# Mutations in a nanobody against a bacterial DUF4442 domain-containing protein

Target, a bacterial DUF4442 domain-containing protein: MPRPAVEPIAPPDRDTLPSRPEVTQQHGYFHAGATSAIADSAGGYAAYTLFPDHTDVLTVEYKINLLAPAVGDHLEAIGTVLKPGRTLTVCQLEVFAHHHTQRKLIATGQQTLIQVTRPTP

Starting nanobody, numbered sequentially along the chain: EVQLVESGGGLVQPGRSLTLSCAASGFTFSDYNMGWYRQAPGKQRELVAAIRDDGPYYADSVKGRFTISRDNAKNSIYLQMNSLRPEDTALYYCARPVILGGSRFEKVWGQGTQVTVSS

A model of the two together, with the target as the first chain:
């Protein structure tokens, strides 16, 4: 089932990434590293909604497949938690490129996270 | 300003039901996962239920008795609590997770609504 980003831009910079020279290559495509970074953050965000107060989320692994050129005005990443375990949480990751009014899936992946206890931020 | 306002708490007898509401403002409600947490006296705040893009999640202690729901038109989430037990007594909070950058996360909390289950 798709996870539409209805409008507007997803919250904080890590879920949404505007196009600019620092995160794009010579042809205006987003670097794979930038795409991967917002996917990782989106999965962490989704998993964090399930965690107790005063806990942090750490990624232990992820894999991402780049399905299409990452061209657009900004990227949007969506994380979806599969059934979480006591120790390990697995997320499905999707990244969309927005170009004007068009929204295109450009990456997909899976991520494993662990919950760690933090006494203060 | 982000605000979360819980309501619907009260004193009820064991076995009865309550519905909690959380009204949200100051952000694009439909873009965020949301959750209900509770804090019993002398205990840490624990997750009760979360509602995410992919559907609801429940703590084991409330599965089958509690139902979380969301109404994006009213910028609200709800917690239907059935078959209430004395151990459900707690201050119930609505929360929205937030990304702070650099793999850091926090929650924005409401003020809480008290649920007391007692004869």
């Amino acid at each position: 089932m798709p996870r539409p980003a209805v409008e507007p831009i997803a919250p904080p910079d890590r879920d949404t990434l505007p196009s600019r020279p620092e995160v794009t290559q010579q042809h205006g495509y987003f670097h794979a590293g930038a795409t991967s970074a917002i996917a990782d953050s989106a999965g962490g965000y989704a998993a964090y909604t399930l965690f107790p107060d005063h806990t942090d989320v750490l990624t232990v692994e992820y894999k991402i497949n780049l399905l299409a050129p990452a061209v657009g005005d900004h990227l949007e990443a969506i994380g979806t938690v599969l059934k979480p375990g006591r120790t390990l949480t697995v997320c499905q990751l999707e990244v969309f490129a927005h170009h004007h009014t068009q929204r295109k899936l450009i990456a997909t992946g899976q991520q494993t996270l662990i919950q760690v206890t933090r006494p203060t931020p | 300003e982000v605000q979360l306002v819980e309501s619907g708490g009260g004193l009820v007898q064991p076995g009865r039901s309550l519905t909690l509401s959380c009204a949200a403002s100051g952000f694009t409600f439909s873009d965020y996962n949301m959750g209900w947490y509770r804090q019993a006296p002398g205990k840490q705040r624990e997750l009760v239920a979360a509602i995410r893009d992919d559907g609801p999640y429940y703590a084991d202690s409330v599965k089958g008795r509690f139902t979380i729901s969301r109404d994006n038109a009213k910028n609200s989430i709800y917690l239907q609590m059935n078959s209430l037990r004395p151990e459900d007594t707690a201050l119930y909070y609505c929360a929205r997770p937030v990304i702070l950058g650099g793999s850091r996360f926090e929650k924005v909390w409401g003020q809480g609504t008290q649920v007391t289950v007692s004869s």

All structures and binding outcomes described here were computational predictions, and none was measured experimentally.

1. D53N/S103N was predicted to boost binding greatly over the starting nanobody. In CDR3, S103 had only grazed target V57, whereas the longer amide of N103 hydrogen-bonded to target D40 and S41. In CDR2, N53 lightly met target P12, D13 and R14, where losing a negative charge may have eased the approach. Framework Q44 also gained a hydrogen bond to the backbone of target D53. Neither mutation was tested alone, and both were carried forward in the running best.

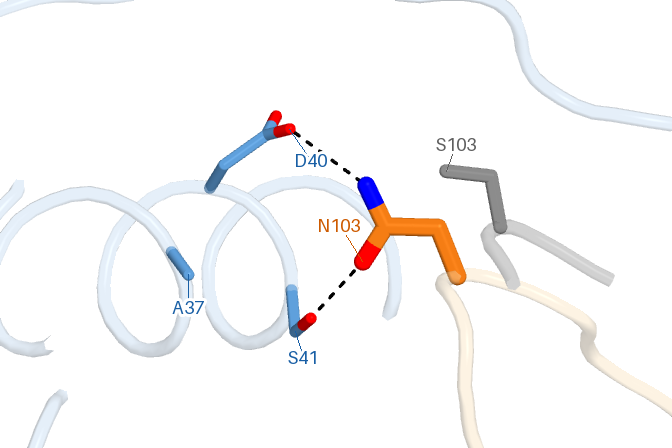
S103N near target A37, D40 and S41, with the old side chain gray, the new one orange and target residues blue. Only one of the repeated predictions is pictured each time, with dashes for its possible hydrogen bonds; the discussion ignores those that don't recur across predictions.

2. Y32V/R104Q/E106M reduced predicted binding. In CDR1, the small valine lost the contact Y32 had made with target P11. In CDR3, neutral M106 gave up a salt bridge to target R118, while position 104 had no steady contact before or after. The nanobody also shifted, losing framework hydrogen bonds to target D53.

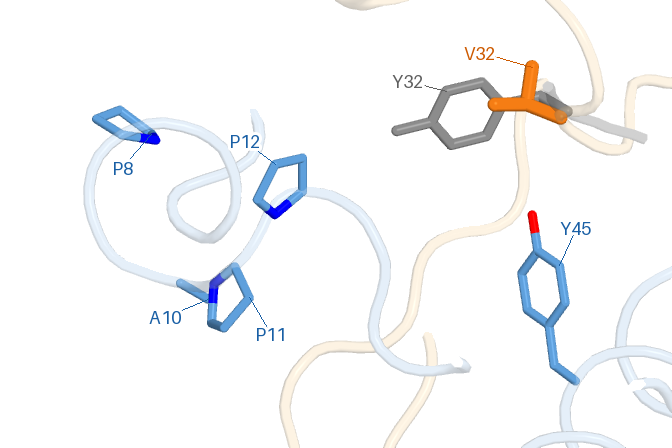
Y32V with target P8, P11, P12 and Y45.

3. D54P/N103R/K107R was predicted to be severely damaging. Binder R103 exchanged the asparagine's hydrogen bonds for a salt bridge to target D40 and a bond to T59. Binder R107 kept the lysine's bonds to the backbone of target Y48 and F51, and P54 made no lasting contact. These local changes explained little, but losses elsewhere, at binder N33, Y37 and Q44, suggested a poorer overall fit.

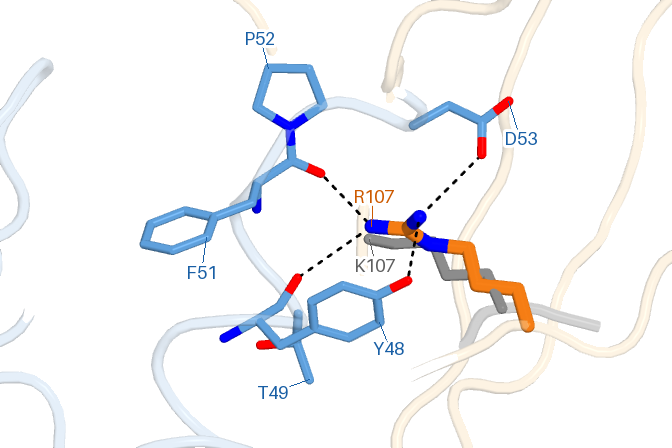
K107R with target Y48, T49 and F51.

4. With D54R/L100Y, predicted binding was reduced. Binder D54 had sat near the like charge of target D13, whereas R54 formed a salt bridge with target E94 and a hydrogen bond to T80. Binder Y100 extended the leucine's slight contact with target V6 to E7 and P8. These apparent gains did not explain the result, though binder E106 lost its salt bridge to target R118.

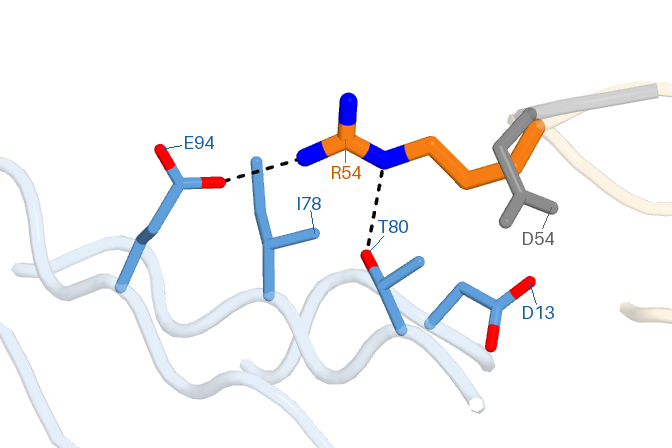
D54R with target D13, T80 and E94.

5. The CDR2 mutant A50M/Y57I was predicted to diminish binding sharply. Binder A50 had lain close to target T49 and L50, and the Y57 ring had rested against target L50 and P84. The mutant could not be placed reliably, so crowding by methionine and loss of the ring remained only possible causes.

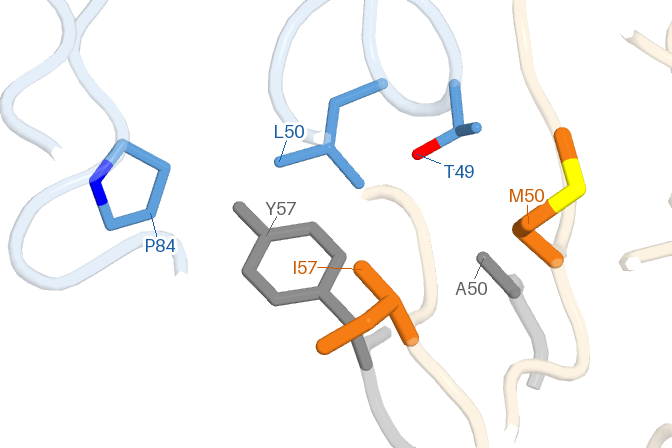
Y57I and A50M with target T49, L50 and P84.

6. Predicted binding fell steeply with D54G/Y57F/V98I/F105D. Binder V98 had contacted target P8, and F105 had occupied a patch formed by target G44, Y45, Y48 and V57. No dependable complex emerged. Putting a charged aspartate on that largely nonpolar patch was a plausible cause, although it was not isolated.

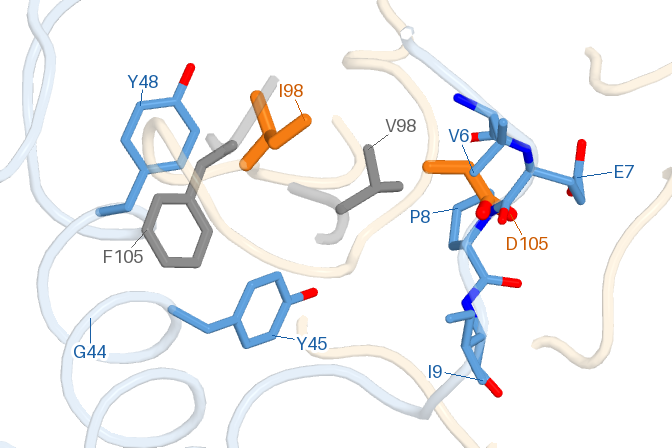
F105D and V98I, overlaid on the earlier design's pose, with target P8, G44, Y45 and Y48.

7. Y57F/P97L/L100Y/F105W was predicted to be highly damaging, and its position on the target was uncertain. Binder P97 and F105 had both sat against the target helix bearing Y45. Enlarging both may have overfilled that space, even though their hydrophobic character was kept.

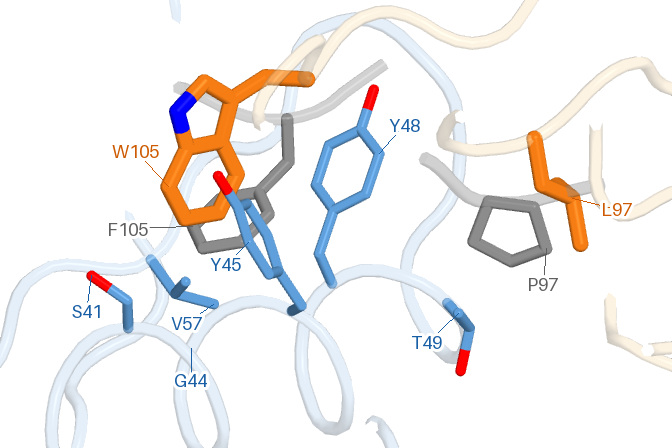
F105W and P97L with target G44, Y45, Y48, T49 and V57.

8. Y32H/I99Y/E106Q/K107E greatly reduced predicted binding, leaving no well-defined arrangement. Binder K107 had donated hydrogen bonds to the backbone of target Y48 and F51, which glutamate cannot do. The other mutations altered the partners of target P11, Y45 and R118, so the charge reversal could not be singled out.

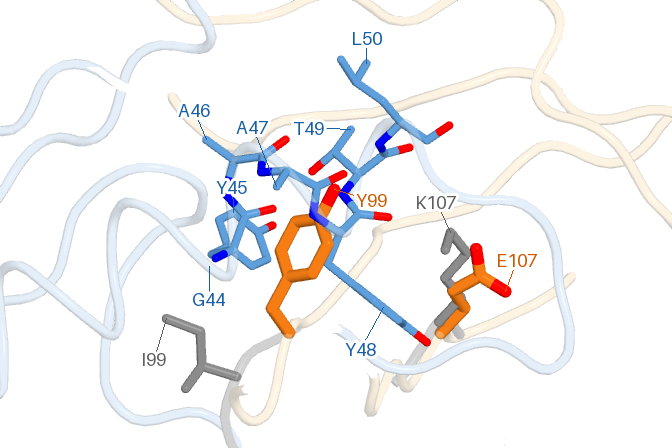
I99Y and K107E, overlaid on the earlier design's pose, with target Y45, Y48 and T49.

9. For Y57N/P97I/L100T, a large loss of binding was predicted, and the new contacts could not be assigned. Binder position 57 lost the ring that had met target L50 and P84, while position 97 gained bulk where proline had touched target Y45 and T49. Either might have mattered more than the faint contact between binder L100 and target V6.

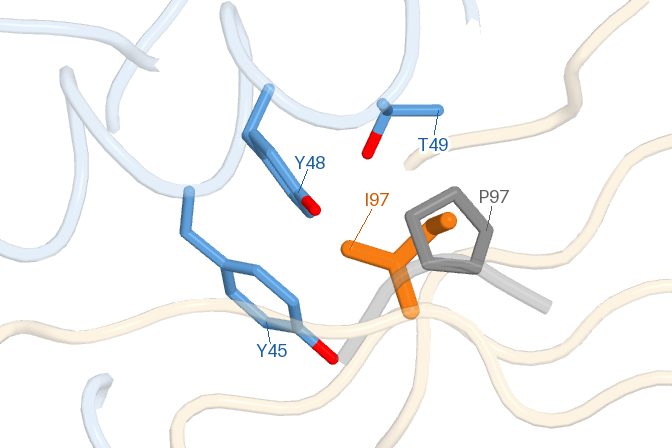
P97I with target Y45, Y48 and T49.

10. N33F/D54E/I99F was predicted to diminish binding severely. In CDR1, N33 had fitted among target P12, Y45 and T49 and hydrogen-bonded to T49. Phenylalanine cannot make that bond, and new rings at binder positions 33 and 99 may have crowded target Y45. No trustworthy geometry was available to confirm this.

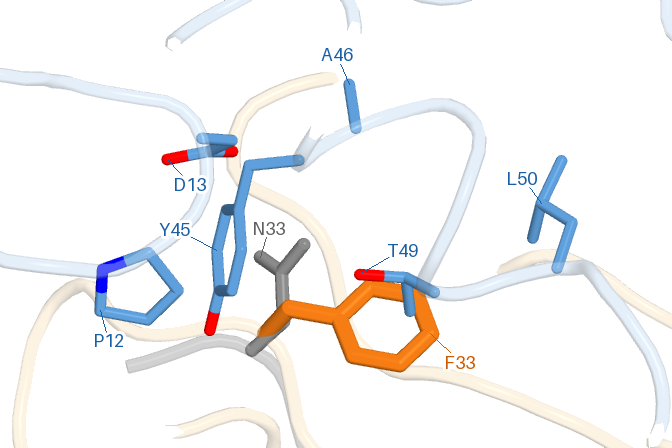
N33F, overlaid on the earlier design's pose, with target P12, Y45 and T49.

11. The CDR3 mutant P97D/V98T/I99M had much lower predicted binding and no settled orientation. The original residues had presented a nonpolar surface to target P8, Y45 and T49. Aspartate and threonine probably made that surface more costly to bury.

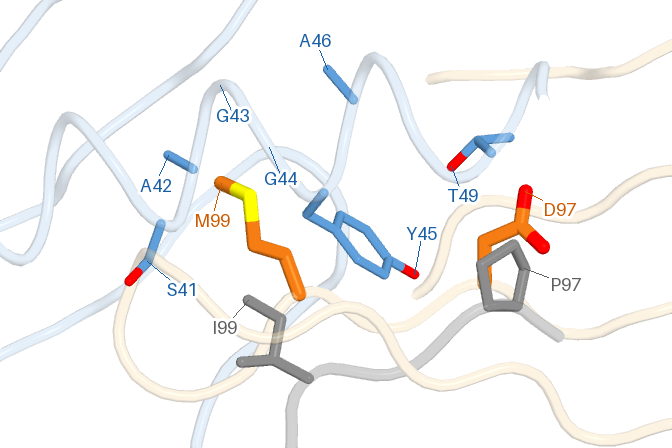
P97D and I99M, overlaid on the earlier design's pose, with target S41, Y45 and T49.

12. R96Y/E106W was predicted to be damaging. Binder Y96 lost the arginine's marginal contact with target P8. W106 lay against target R3, P4 and R118 but could not keep the salt bridge, and framework Q44 lost its hydrogen bond. The added surface apparently did not compensate.

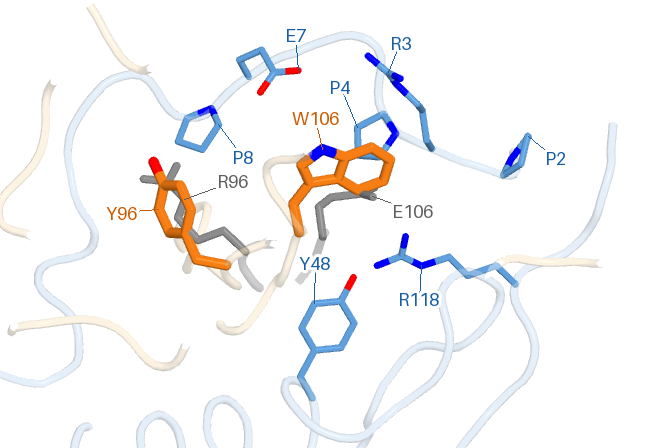
E106W and R96Y with target R3, P4, P8 and R118.

13. Predicted binding was reduced by F29V/D54G. Binder position 29 had no steady contact in either form, and glycine removed the negative charge near target D13. The contacts did not account for the decline, although greater loop flexibility was a possibility.

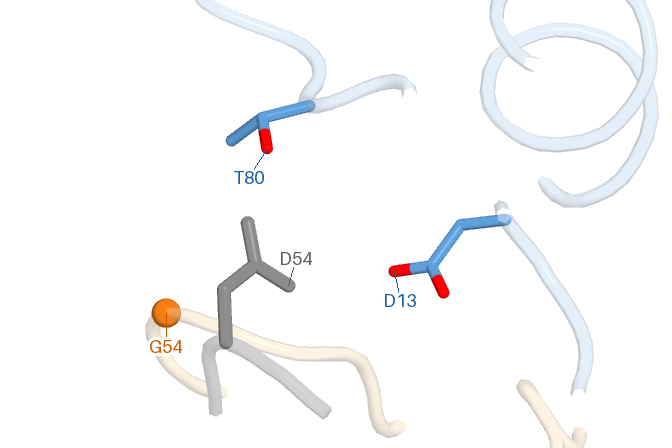
D54G with target D13 and T80.

14. R52H/R104S was predicted to diminish binding. Binder position 52 traded slight contacts with target D13 and V81 for one with L50, and position 104 remained unengaged. The backbone of binder G102 even gained a hydrogen bond to target S41, so the contacts offered no clear explanation.

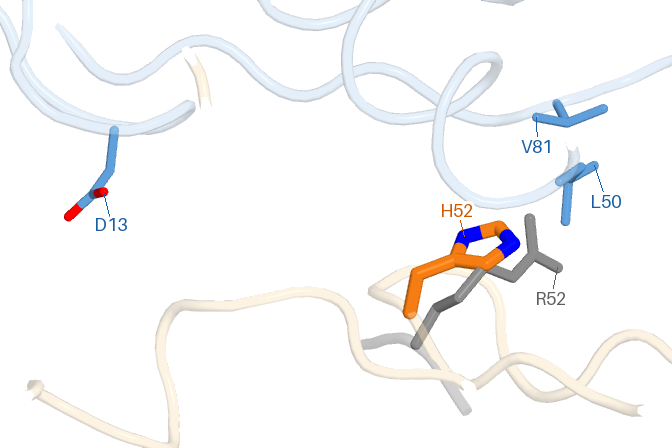
R52H with target D13, L50 and V81.

15. P97V/I99P/G102L was predicted to be advantageous. Binder V97 kept the proline's interactions with target Y45 and T49 and added Y48, while P99 stayed against Y45. Where glycine had made no steady contact, L102 reached target A37 and I38. The nanobody shifted: N103 now bonded to target S41 through its backbone, and E106 lost its salt bridge. Broader hydrophobic coverage of the helix may have outweighed that loss. With all three mutations, this mutant became the running best.

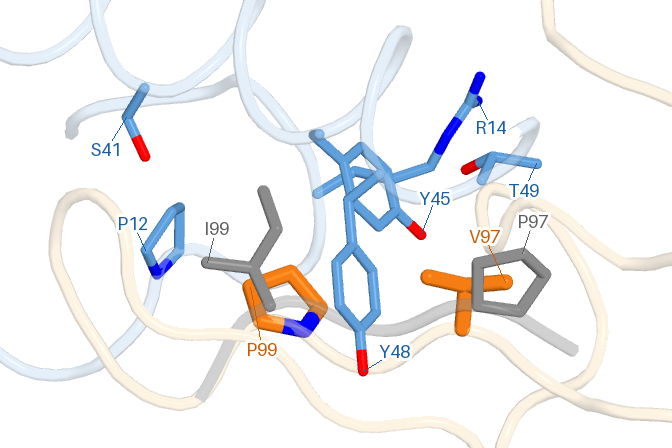
P97V and I99P with target Y45, Y48 and T49.

16. Adding F29V/R52V/G55R/E106K improved predicted binding. The compact V52 touched target A46 as well as T49, and R55 brushed target T80. Binder N53 and Y57 gained hydrogen bonds to the backbone of target G79 and V81, respectively, as the Y57 ring moved from P84 to V81. Binder V29 stayed out of contact, and K106, like the glutamate before it, only skimmed target Y48. Better seating of CDR2 was a likely explanation, though no mutation was isolated. All four were retained.

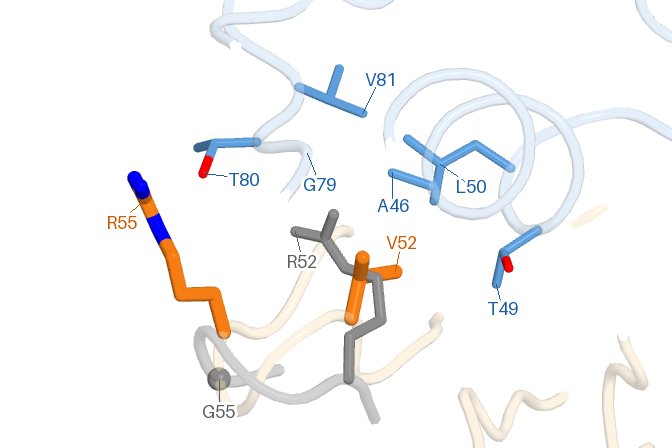
R52V and G55R with target A46, T49, G79, T80 and V81.

The best design overall was mutant 16, which carried F29V/R52V/D53N/G55R/P97V/I99P/G102L/S103N/E106K. Its interface was modelled with confidence, and its predicted binding was far better than at the start.

Final nanobody: EVQLVESGGGLVQPGRSLTLSCAASGFTVSDYNMGWYRQAPGKQRELVAAIVNDRPYYADSVKGRFTISRDNAKNSIYLQMNSLRPEDTALYYCARVVPLGLNRFKKVWGQGTQVTVSS

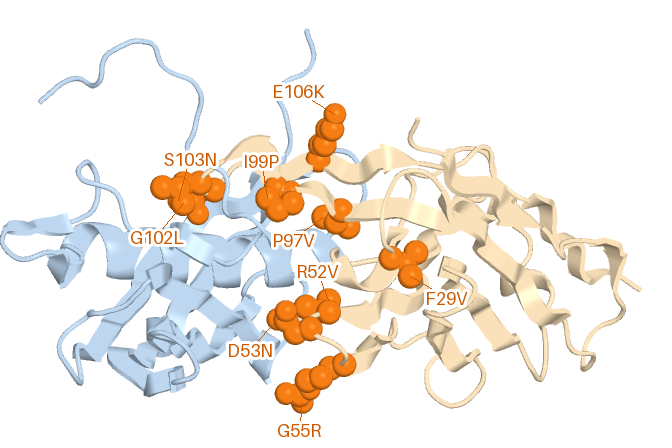
The final complex, with the target pale blue, the nanobody pale orange and side chains that differ from the start as orange spheres.

The predictions favored a binder that covered the target helix from A37 to L50 with closely fitting nonpolar side chains. In CDR3, these were compact V97 and P99 at target Y45, L102 at target A37 and I38, and aromatic F105 between target G44, Y45, Y48 and V57. CDR2 supplied a small V52 at target A46 and T49, and the Y57 ring at target L50 and V81.

Around this core, the favored design used hydrogen-bonding groups: binder N33 to target T49, N103 to target D40 and S41, and Y37, N53, Y57 and K107 to the target backbone. Framework R45 and W109 held target D53, and L47 met target L50.

The predictions disfavored combinations that put acidic residues at binder positions 97, 105 or 107, placed bulkier ones at 33, 50, 99 or 105, went beyond valine in size at 97, or replaced Y57 or D54. Because every mutant carried several mutations, these preferences were inferences about individual positions. An added salt bridge or a larger contact patch was not always enough to improve predicted binding.